The target was N(4)-acetylcytidine amidohydrolase from Vibrio cholerae serotype O1.

Target sequence: MSISTQITFFEFLTPLVASGQKTITIRDKSESHYVPGTRVEVFTLETQRKVCEIDILAVEPLKFDEINEFHAEQEAIELPKLKALIQEIYPNIDELYVITYQLAK

Starting antibody Fv, numbered sequentially along each chain: VH: QVQLVQSGAEVKKPGASVKVSCKAFGYTFADDDIHWVRQAPGQGLEWVGWIHIKLNVKNYAQKFQGRVTMTRDTSISTAYMELSRLRSDDTAVYYCARQDKDRRALVIWGQGTMVTVSS VL: DIQMTQSPSSVSASVGDRVTIACRASESIEKYLNWYQQRPGKAPQLLIYAASNLESGVPSRFSGSGSGTDFTLTINSLQPEDFATYYCQQSDILPWTFGGGTKLEIK

A model of the two together, with the target as the first chain:
């Protein structure tokens, strides 16, 4: 597996990433090939425009049923809305990955 | 190994529609995006649009808004571009191309599909 | 939309010559500029991505430089197989856009 150096977010989420409020993203396995200690460029999904850069801090497995208020706080999204969004993107998903990051200096 | 194979040449009358297919081989289809680019005879490359395969998100060049639809069928690893209300100046070779996300470039191109629009 | 202006539109050169092709973006695209080669009757092929990185298998006589709005493709010691049309393309924001192309012809 090659190491990913770029990541996209829906445009409405990118202000939260760029402000530092959103510090995790939850992805399926196909989007989990990030390495702690690496710098990754952030783009909008809809227009592919660069937003900022982030430094990856951790990549950890997470089951859908384990998503809780702590994750919702770090996602900067209310828990019911977060779970609904994940199910829309990844129908019937059980295994996910939490990617923890911070804004690059 | 990695390739995109497009449907055959088409001849259409003005006002008709055309649907070009683009079948992917040798990679996981949902992992990368597909762009469509056309080239009129003797002319340069013109971007038509893009589709995010996994999420089915689309972006079309303004001049094609309302006339182009890009779709995909992940079960057969195939992307489609449909262009409606054809005009003679839509005569072109239509390419599909795979976006490599880490390079942000069109790394693999299909062989092209000639679409001729004539009375 | 970001407009890409390519110059010259054509150039005649001899085998062994050094050729440069310019590409200018209507606004900053940072490093997000690609170069493609298209031989007659063929699909385009990627030569250079992110302004200066050679795609695998591309001869070292090709080089790219620039950032922001002004970019250059250079071919050192032109070979017979290099007679083709060259396109720049910005990948900074959708819609992705191409330059008008530069046709490189044998003198």
């Amino acid at each position: 597996m090659s190491i990913s150096t770029q990541i996209t977010f829906f445009e409405f989420l990118t202000p939260l990433v760029a402000s530092g409020q959103k510090t995790i993203t939850i992805r399926d396995k196909s989007e989990s090939h990030y390495v702690p200690g690496t710098r990754v460029e952030v783009f909008t999904l809809e227009t592919q425009r660069k937003v900022c850069e982030i430094d990856i801090l951790a990549v950890e497995p997470l089951k859908f049923d384990e998503i809780n208020e702590f994750h919702a706080e770090q996602e900067a999204i209310e828990l019911p809305k977060l779970k609904a969004l994940i199910q829309e993107i990844y129908p019937n998903i059980d295994e996910l990955y939490v990617i923890t990051y911070q804004l690059a200096k | 190994q990695v390739q995109l194979v497009q449907s055959g040449a088409e001849v259409k009358k003005p006002g008709a529609s055309v649907k070009v297919s683009c079948k992917a081989f040798g990679y996981t289809f949902a992992d990368d995006d597909i762009h469509w680019v056309r080239q009129a005879p003797g002319q340069g490359l013109e971007w038509v649009g893009w589709i995010h395969i996994k999420l089915n998100v689309k972006n079309y060049a303004q001049k094609f808004q309302g006339r182009v639809t890009m779709t995909r069928d992940t079960s057969i690893s195939t992307a489609y571009m449909e262009l409606s209300r054809l005009r003679s100046d839509d005569t072109a070779v239509y390419y599909c191309a795979r976006q490599d996300k880490d390079r942000r470039a069109l790394v693999i191109w299909g062989q092209g599909t000639m679409v001729t629009v004539s009375s | 939309d970001i407009q890409m202006t390519q110059s010259p539109s054509s150039v005649s050169a001899s085998v062994g010559d050094r050729v440069t092709i310019a590409c200018r973006a209507s606004e900053s695209i940072e490093k997000y500029l690609n170069w493609y080669q298209q031989r007659p009757g063929k699909a385009p092929q990627l030569l250079i991505y992110a302004a200066s990185n050679l795609e695998s298998g591309v001869p070292s006589r090709f080089s790219g430089s620039g950032s922001g709005t002004d970019f250059t493709l250079t071919i050192n010691s032109l070979q017979p197989e290099d007679f083709a049309t060259y396109y720049c393309q910005q990948s900074d924001i959708l819609p992705w856009t191409f330059g008008g192309g530069t046709k490189l012809e044998i003198k």

All structures and outcomes below were computed predictions, not measurements, and real binding may differ.

## Round 1

The predicted effect of heavy-chain R103K + light-chain L94F on affinity was beneficial. Neither residue at heavy-chain 103 touched the target consistently. Light-chain Phe94, like the leucine, made a backbone hydrogen bond to target Thr47 and rested against Thr47 and Gln48. Its ring may have covered that loop better, although the edits were not tested separately. Elsewhere, heavy-chain Asp102 and Arg104 gained hydrogen bonds, while Trp50 and Lys101 lost contacts. Both edits were carried forward.

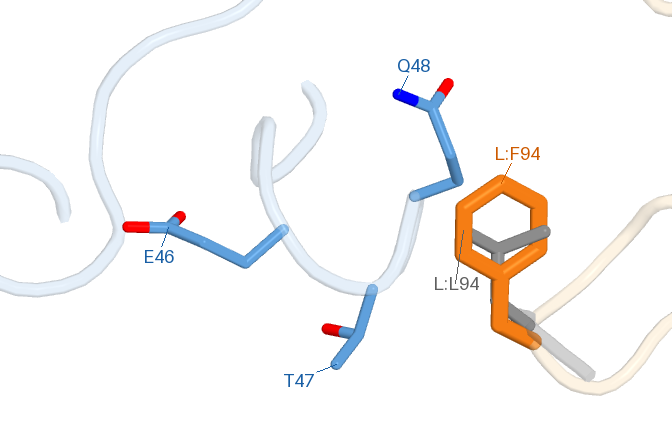
Light-chain L94F, with the old side chain in gray, the new one in orange, and target Glu46, Thr47 and Gln48 in blue. Here and below, any dashes link polar atoms that lie close in one sampled model; the discussion ignores those that don't recur across predictions.

## Round 2

The heavy-chain L55Y + Q99N + D102H variant was predicted to bind far less tightly than the running best. Heavy-chain Leu55 had met the hydrophobic target residues Leu45 and Ile89, and heavy-chain Asp102 had hydrogen-bonded to target Thr5 and Gln6. Rings may have crowded these sites, but the variant could not be placed reliably, leaving its contacts unknown.

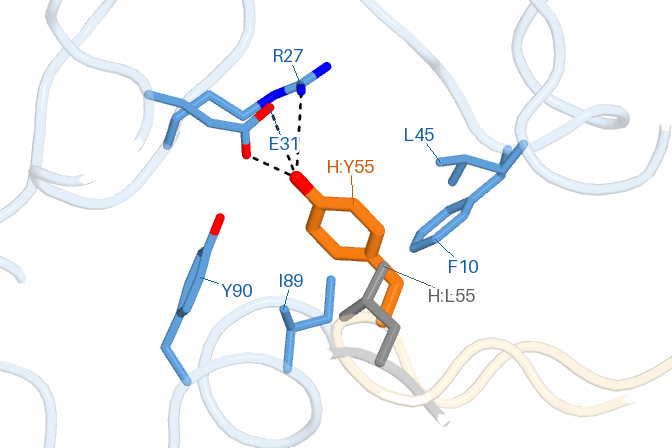
Heavy-chain L55Y near target Phe10, Leu45, Ile89 and Tyr90.

## Round 3

As modelled, heavy-chain D31E + light-chain I93V + F94T was a loss for binding. Heavy-chain Glu31 reached target Ser30, and light-chain Val93 and Thr94 both added contacts with target Thr47. However, light-chain Tyr32 lost its hydrogen bond to target Lys50, and heavy-chain Leu55 left target Ile89. Those losses, or removal of the aromatic ring, may have outweighed the additions.

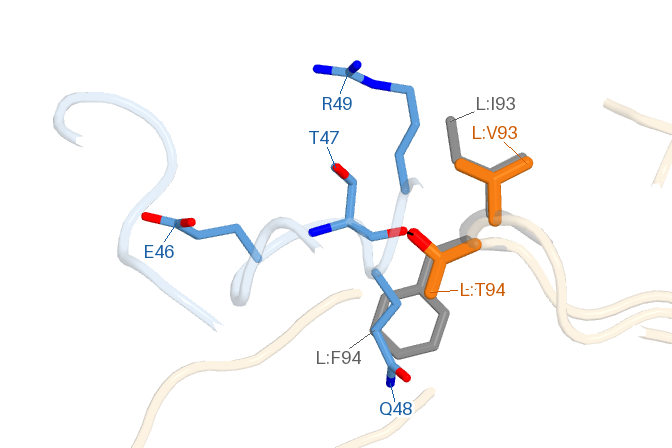
Light-chain I93V + F94T beside target Glu46 to Arg49.

## Round 4

In the heavy-chain L55M + D102Y + light-chain E30W variant, predicted recognition of the target was far poorer than in the running best. Heavy-chain Tyr102 reached target Ser30 and His33 but gave up the aspartate's side-chain hydrogen bonds to target Thr5 and Gln6. Light-chain Trp30, being uncharged, lost the salt bridge to target Lys50, and light-chain Lys31 lost its bridge to target Glu41. Extra packing between heavy-chain Met55 and target Phe10 apparently could not compensate.

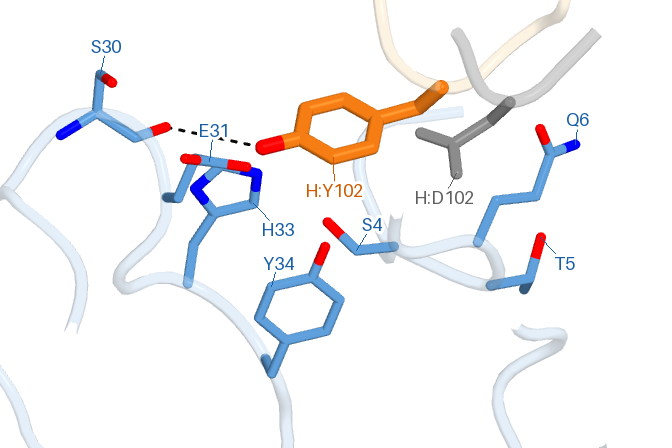
Heavy-chain D102Y near target Ser4, Thr5, Gln6, Ser30 and His33.

## Round 5

The expected effect of heavy-chain H52F + V57W + R104N + light-chain I93Q on affinity was strongly detrimental. No dependable arrangement of the complex emerged. Heavy-chain Arg104 had lain against target Gln6 and Phe43 while hydrogen-bonding to Gln48, a span probably beyond asparagine. The larger residues at heavy-chain 52 and 57 may also have crowded target Leu45.

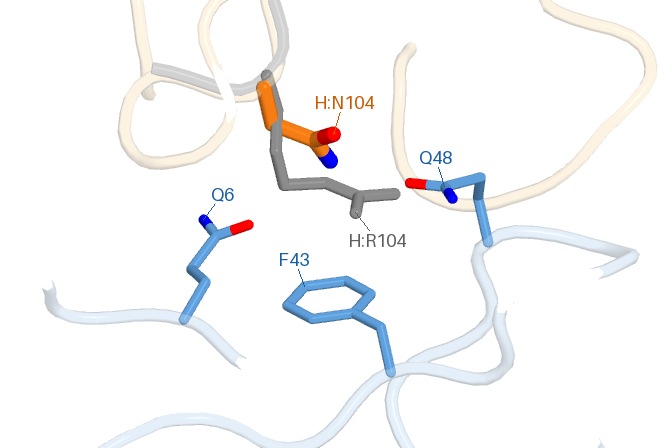
Heavy-chain R104N with target Gln6, Phe43 and Gln48.

## Round 6

The heavy-chain V57L + D102Q + light-chain Y32M variant was predicted to bind less tightly than the running best. Heavy-chain Leu57 stayed against target Leu45. Heavy-chain Gln102 still bonded to the target backbone but missed the Thr5 side chain. Light-chain Met32 kept contact with target Phe43 but, lacking tyrosine's hydroxyl, lost hydrogen bonds to target Glu41 and Lys50. The salt bridge to Glu41 also disappeared, making lost polar contacts a plausible cause.

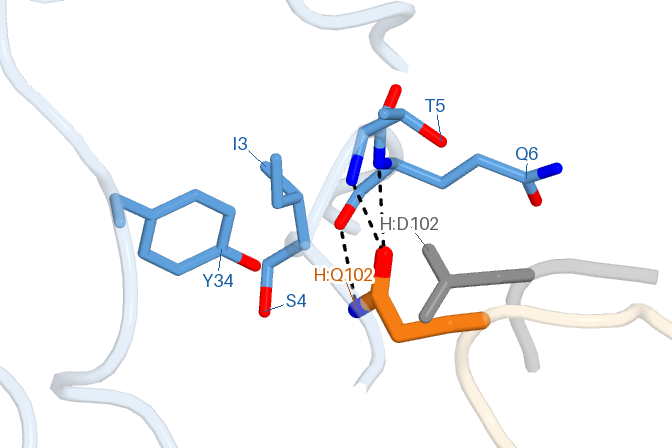
Heavy-chain D102Q near target Ile3 to Gln6 and Tyr34.

## Round 7

As modelled, heavy-chain V57I + light-chain I93V made little difference to binding. Heavy-chain Ile57 added contact with target Phe10, and light-chain Val93 with target Thr47, while heavy-chain Leu55 parted from target Ile89. Both swaps preserved branched hydrophobic side chains, which probably explained the tolerance. Neither was kept.

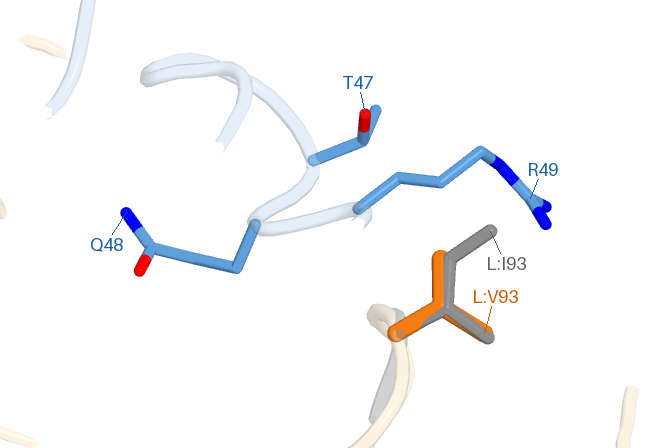
Light-chain I93V beside target Thr47, Gln48 and Arg49.

## Round 8

In the heavy-chain A30I + light-chain N53S + D92S variant, predicted recognition of the target improved over the running best. The first two positions had no lasting target contact before or after. Light-chain Ser92, like the aspartate, only grazed target Gln48, Arg49 and Lys50. The contacts did not explain the gain. All three edits were carried forward.

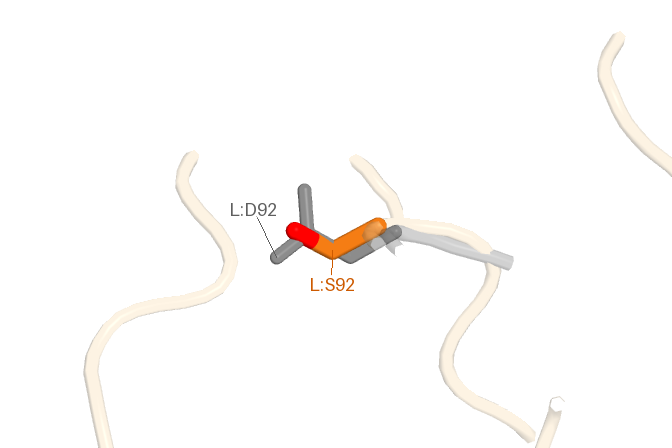
Light-chain D92S, with no target residue near enough to be drawn.

## Round 9

The predicted effect of heavy-chain D102L + light-chain I93T on affinity was detrimental. Leucine resembles aspartate in shape, but its side chain cannot hydrogen-bond, and heavy-chain Leu102 retained only its backbone bond to target Gln6. Light-chain Thr93 traded packing on target Thr47 for a hydrogen bond, while the light chain lost polar links to target Glu41 and Lys50. Either edit could have contributed.

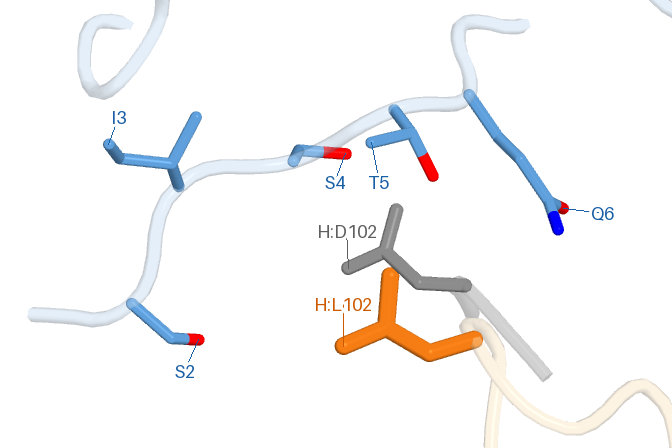
Heavy-chain D102L alongside target Ser2 to Gln6.

## Round 10

The heavy-chain I30A + D102N + light-chain S53N + I93E variant was predicted to bind about as tightly as the running best. Heavy-chain Asn102 preserved the bonds to target Thr5, and its amide, which can donate hydrogen bonds, reached the backbone of target Ile3. Light-chain Glu93 lay against target Arg49 without forming a salt bridge. Heavy-chain Lys54 lost its bridges to target Asp28 and Glu31. Gains and losses may have balanced, and the running best stood.

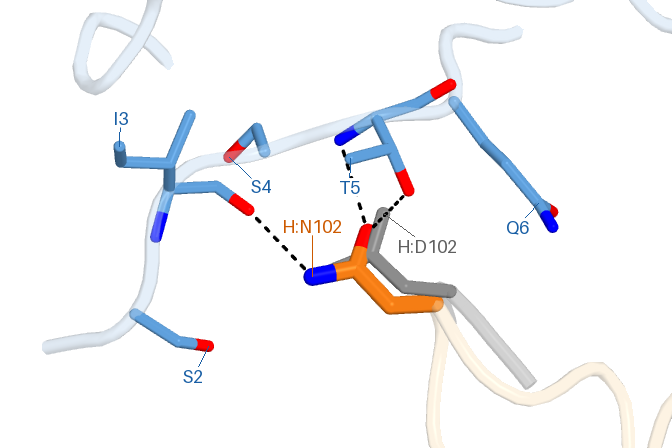
Heavy-chain D102N alongside target Ser2 to Gln6.

## Round 11

As modelled, heavy-chain I30A + D102N was roughly neutral for binding. Heavy-chain position 30 still made no steady contact. The side chain of heavy-chain Asn102 again exchanged a bond to the target Gln6 backbone for one to Ile3, while holding Thr5. This suggested that asparagine could stand in for aspartate, although neither edit was retained.

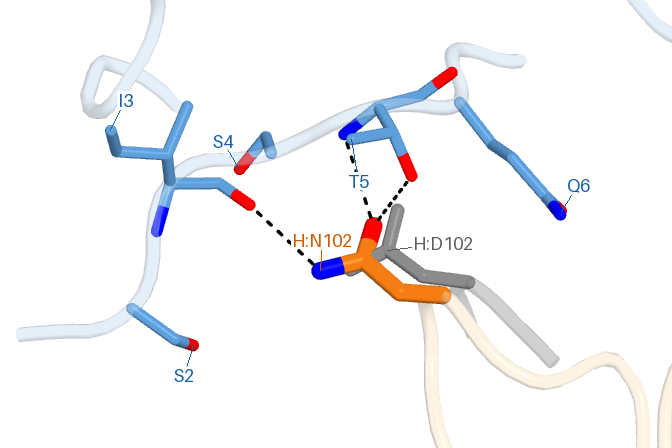
Heavy-chain D102N with target residues including Ile3, Thr5 and Gln6.

## Round 12

In the heavy-chain V57I + Q99T + D102N + light-chain I93E variant, predicted recognition of the target improved slightly over the running best. Heavy-chain Asn102 again reached target Ile3, and light-chain Glu93 kept target Arg49 but ceased to pack against Thr47. Heavy-chain Ile57 merely brushed the target, and Thr99 gave up the glutamine's faint contact with target Gln48. Only Q99T had not appeared in a neutral variant, but it was not isolated, and the contacts offered no clear explanation. All four edits were carried forward.

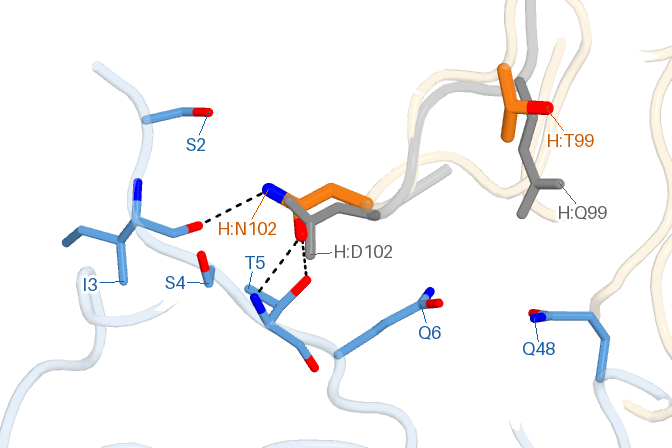
Heavy-chain Q99T + D102N with target Ser2 to Gln6 and Gln48.

## Round 13

The expected effect of heavy-chain L55Y + K101I + R104P + light-chain F94S on affinity was strongly detrimental. The complex was too uncertain for new contacts to be read. Proline removed the arginine that had spanned target Gln6, Phe43 and Gln48, and may have distorted the binder loop. Serine removed the ring that had covered target Thr47 and Gln48. No single edit could be blamed.

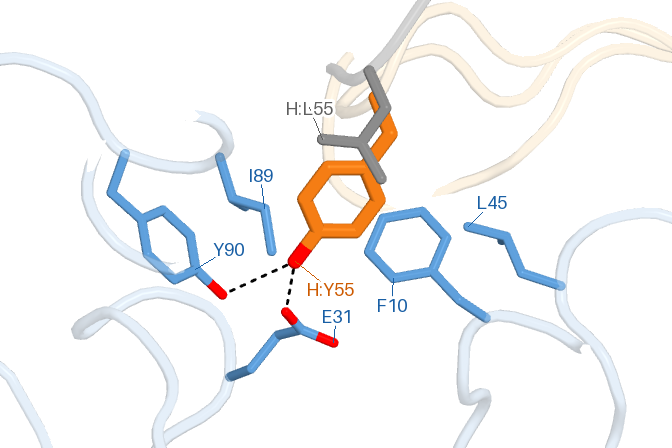
Heavy-chain L55Y near target Phe10, Glu31, Leu45, Ile89 and Tyr90.

## Round 14

The light-chain E93T + F94T variant was predicted to bind far less tightly than the running best. Both threonines added hydrogen bonds to the backbone of target Thr47 and kept their predecessors' packing partners, although heavy-chain Lys54 lost its bond to target Ser30. The contacts alone did not account for so large a drop. Together with round 3, the result suggested that an extra hydrogen bond could not replace the broad surface of light-chain Phe94. Losing a negative charge beside target Arg49 may also have mattered.

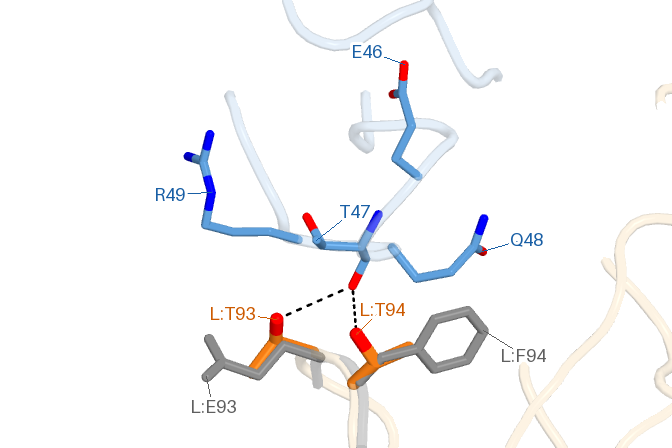
Light-chain E93T + F94T beside target Glu46 to Arg49.

## Round 15

As modelled, heavy-chain L55Y + N102D + R104P + light-chain S53T was a large loss for binding. Heavy-chain Tyr55 left target Phe10 and hydrogen-bonded to target Glu31 and Tyr90. Heavy-chain Pro104 touched only target Gln6, abandoning Phe43 and Gln48. Since aspartate had served well at heavy-chain 102 and light-chain 53 stayed off the interface, the proline and tyrosine were the likelier causes.

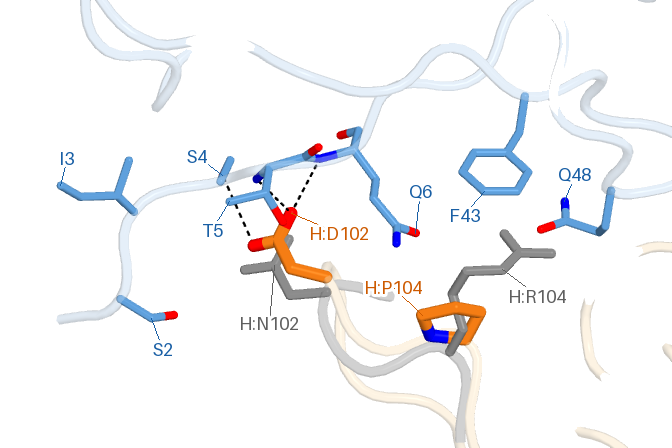
Heavy-chain N102D + R104P with target Ser2 to Gln6, Phe43 and Gln48.

## The resulting design

The best design came from round 12 and was predicted to bind far better than the start. It carried heavy-chain A30I + V57I + Q99T + D102N + R103K and light-chain N53S + D92S + I93E + L94F.

Final sequence: VH: QVQLVQSGAEVKKPGASVKVSCKAFGYTFIDDDIHWVRQAPGQGLEWVGWIHIKLNIKNYAQKFQGRVTMTRDTSISTAYMELSRLRSDDTAVYYCARTDKNKRALVIWGQGTMVTVSS VL: DIQMTQSPSSVSASVGDRVTIACRASESIEKYLNWYQQRPGKAPQLLIYAASSLESGVPSRFSGSGSGTDFTLTINSLQPEDFATYYCQQSSEFPWTFGGGTKLEIK

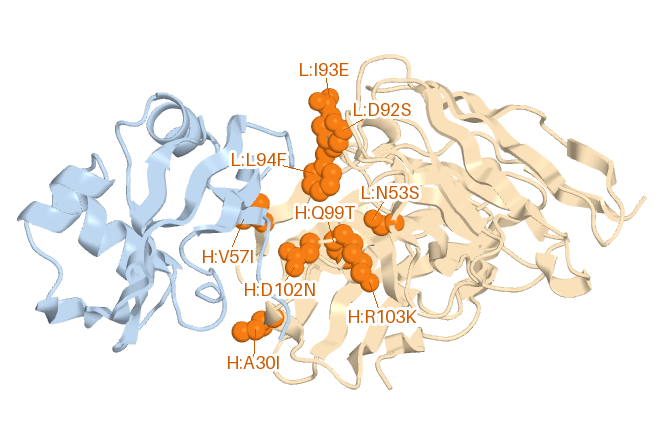
The whole final complex, with the target in pale blue, the binder in pale orange and side chains that differ from the start as orange spheres.

On the heavy chain, the predictions favored a short polar residue at 102, aspartate or asparagine, to hydrogen-bond along the target's N-terminal segment, and a long arginine at 104 to span target Gln6, Phe43 and Gln48. Heavy-chain His52 and Leu55 supplied packing against target Leu45 and Phe10, while heavy-chain Lys54 and Asn59 made polar links to target Asp28 and the Glu46 backbone.

On the light chain, they favored an aromatic residue at 94 against target Thr47 and Gln48, with the binder's Glu30, Lys31 and Tyr32 providing charges and a hydroxyl to match target Lys50 and Glu41. Light-chain 93 accepted isoleucine, valine or glutamate.

The predictions argued against larger or nonpolar residues at heavy-chain 102, short ones at 104 and tyrosine at 55, as well as small polar residues at light-chain 94 and removal of the partners of target Glu41 and Lys50. Because every edit came in combination with others, each of these preferences remained an inference.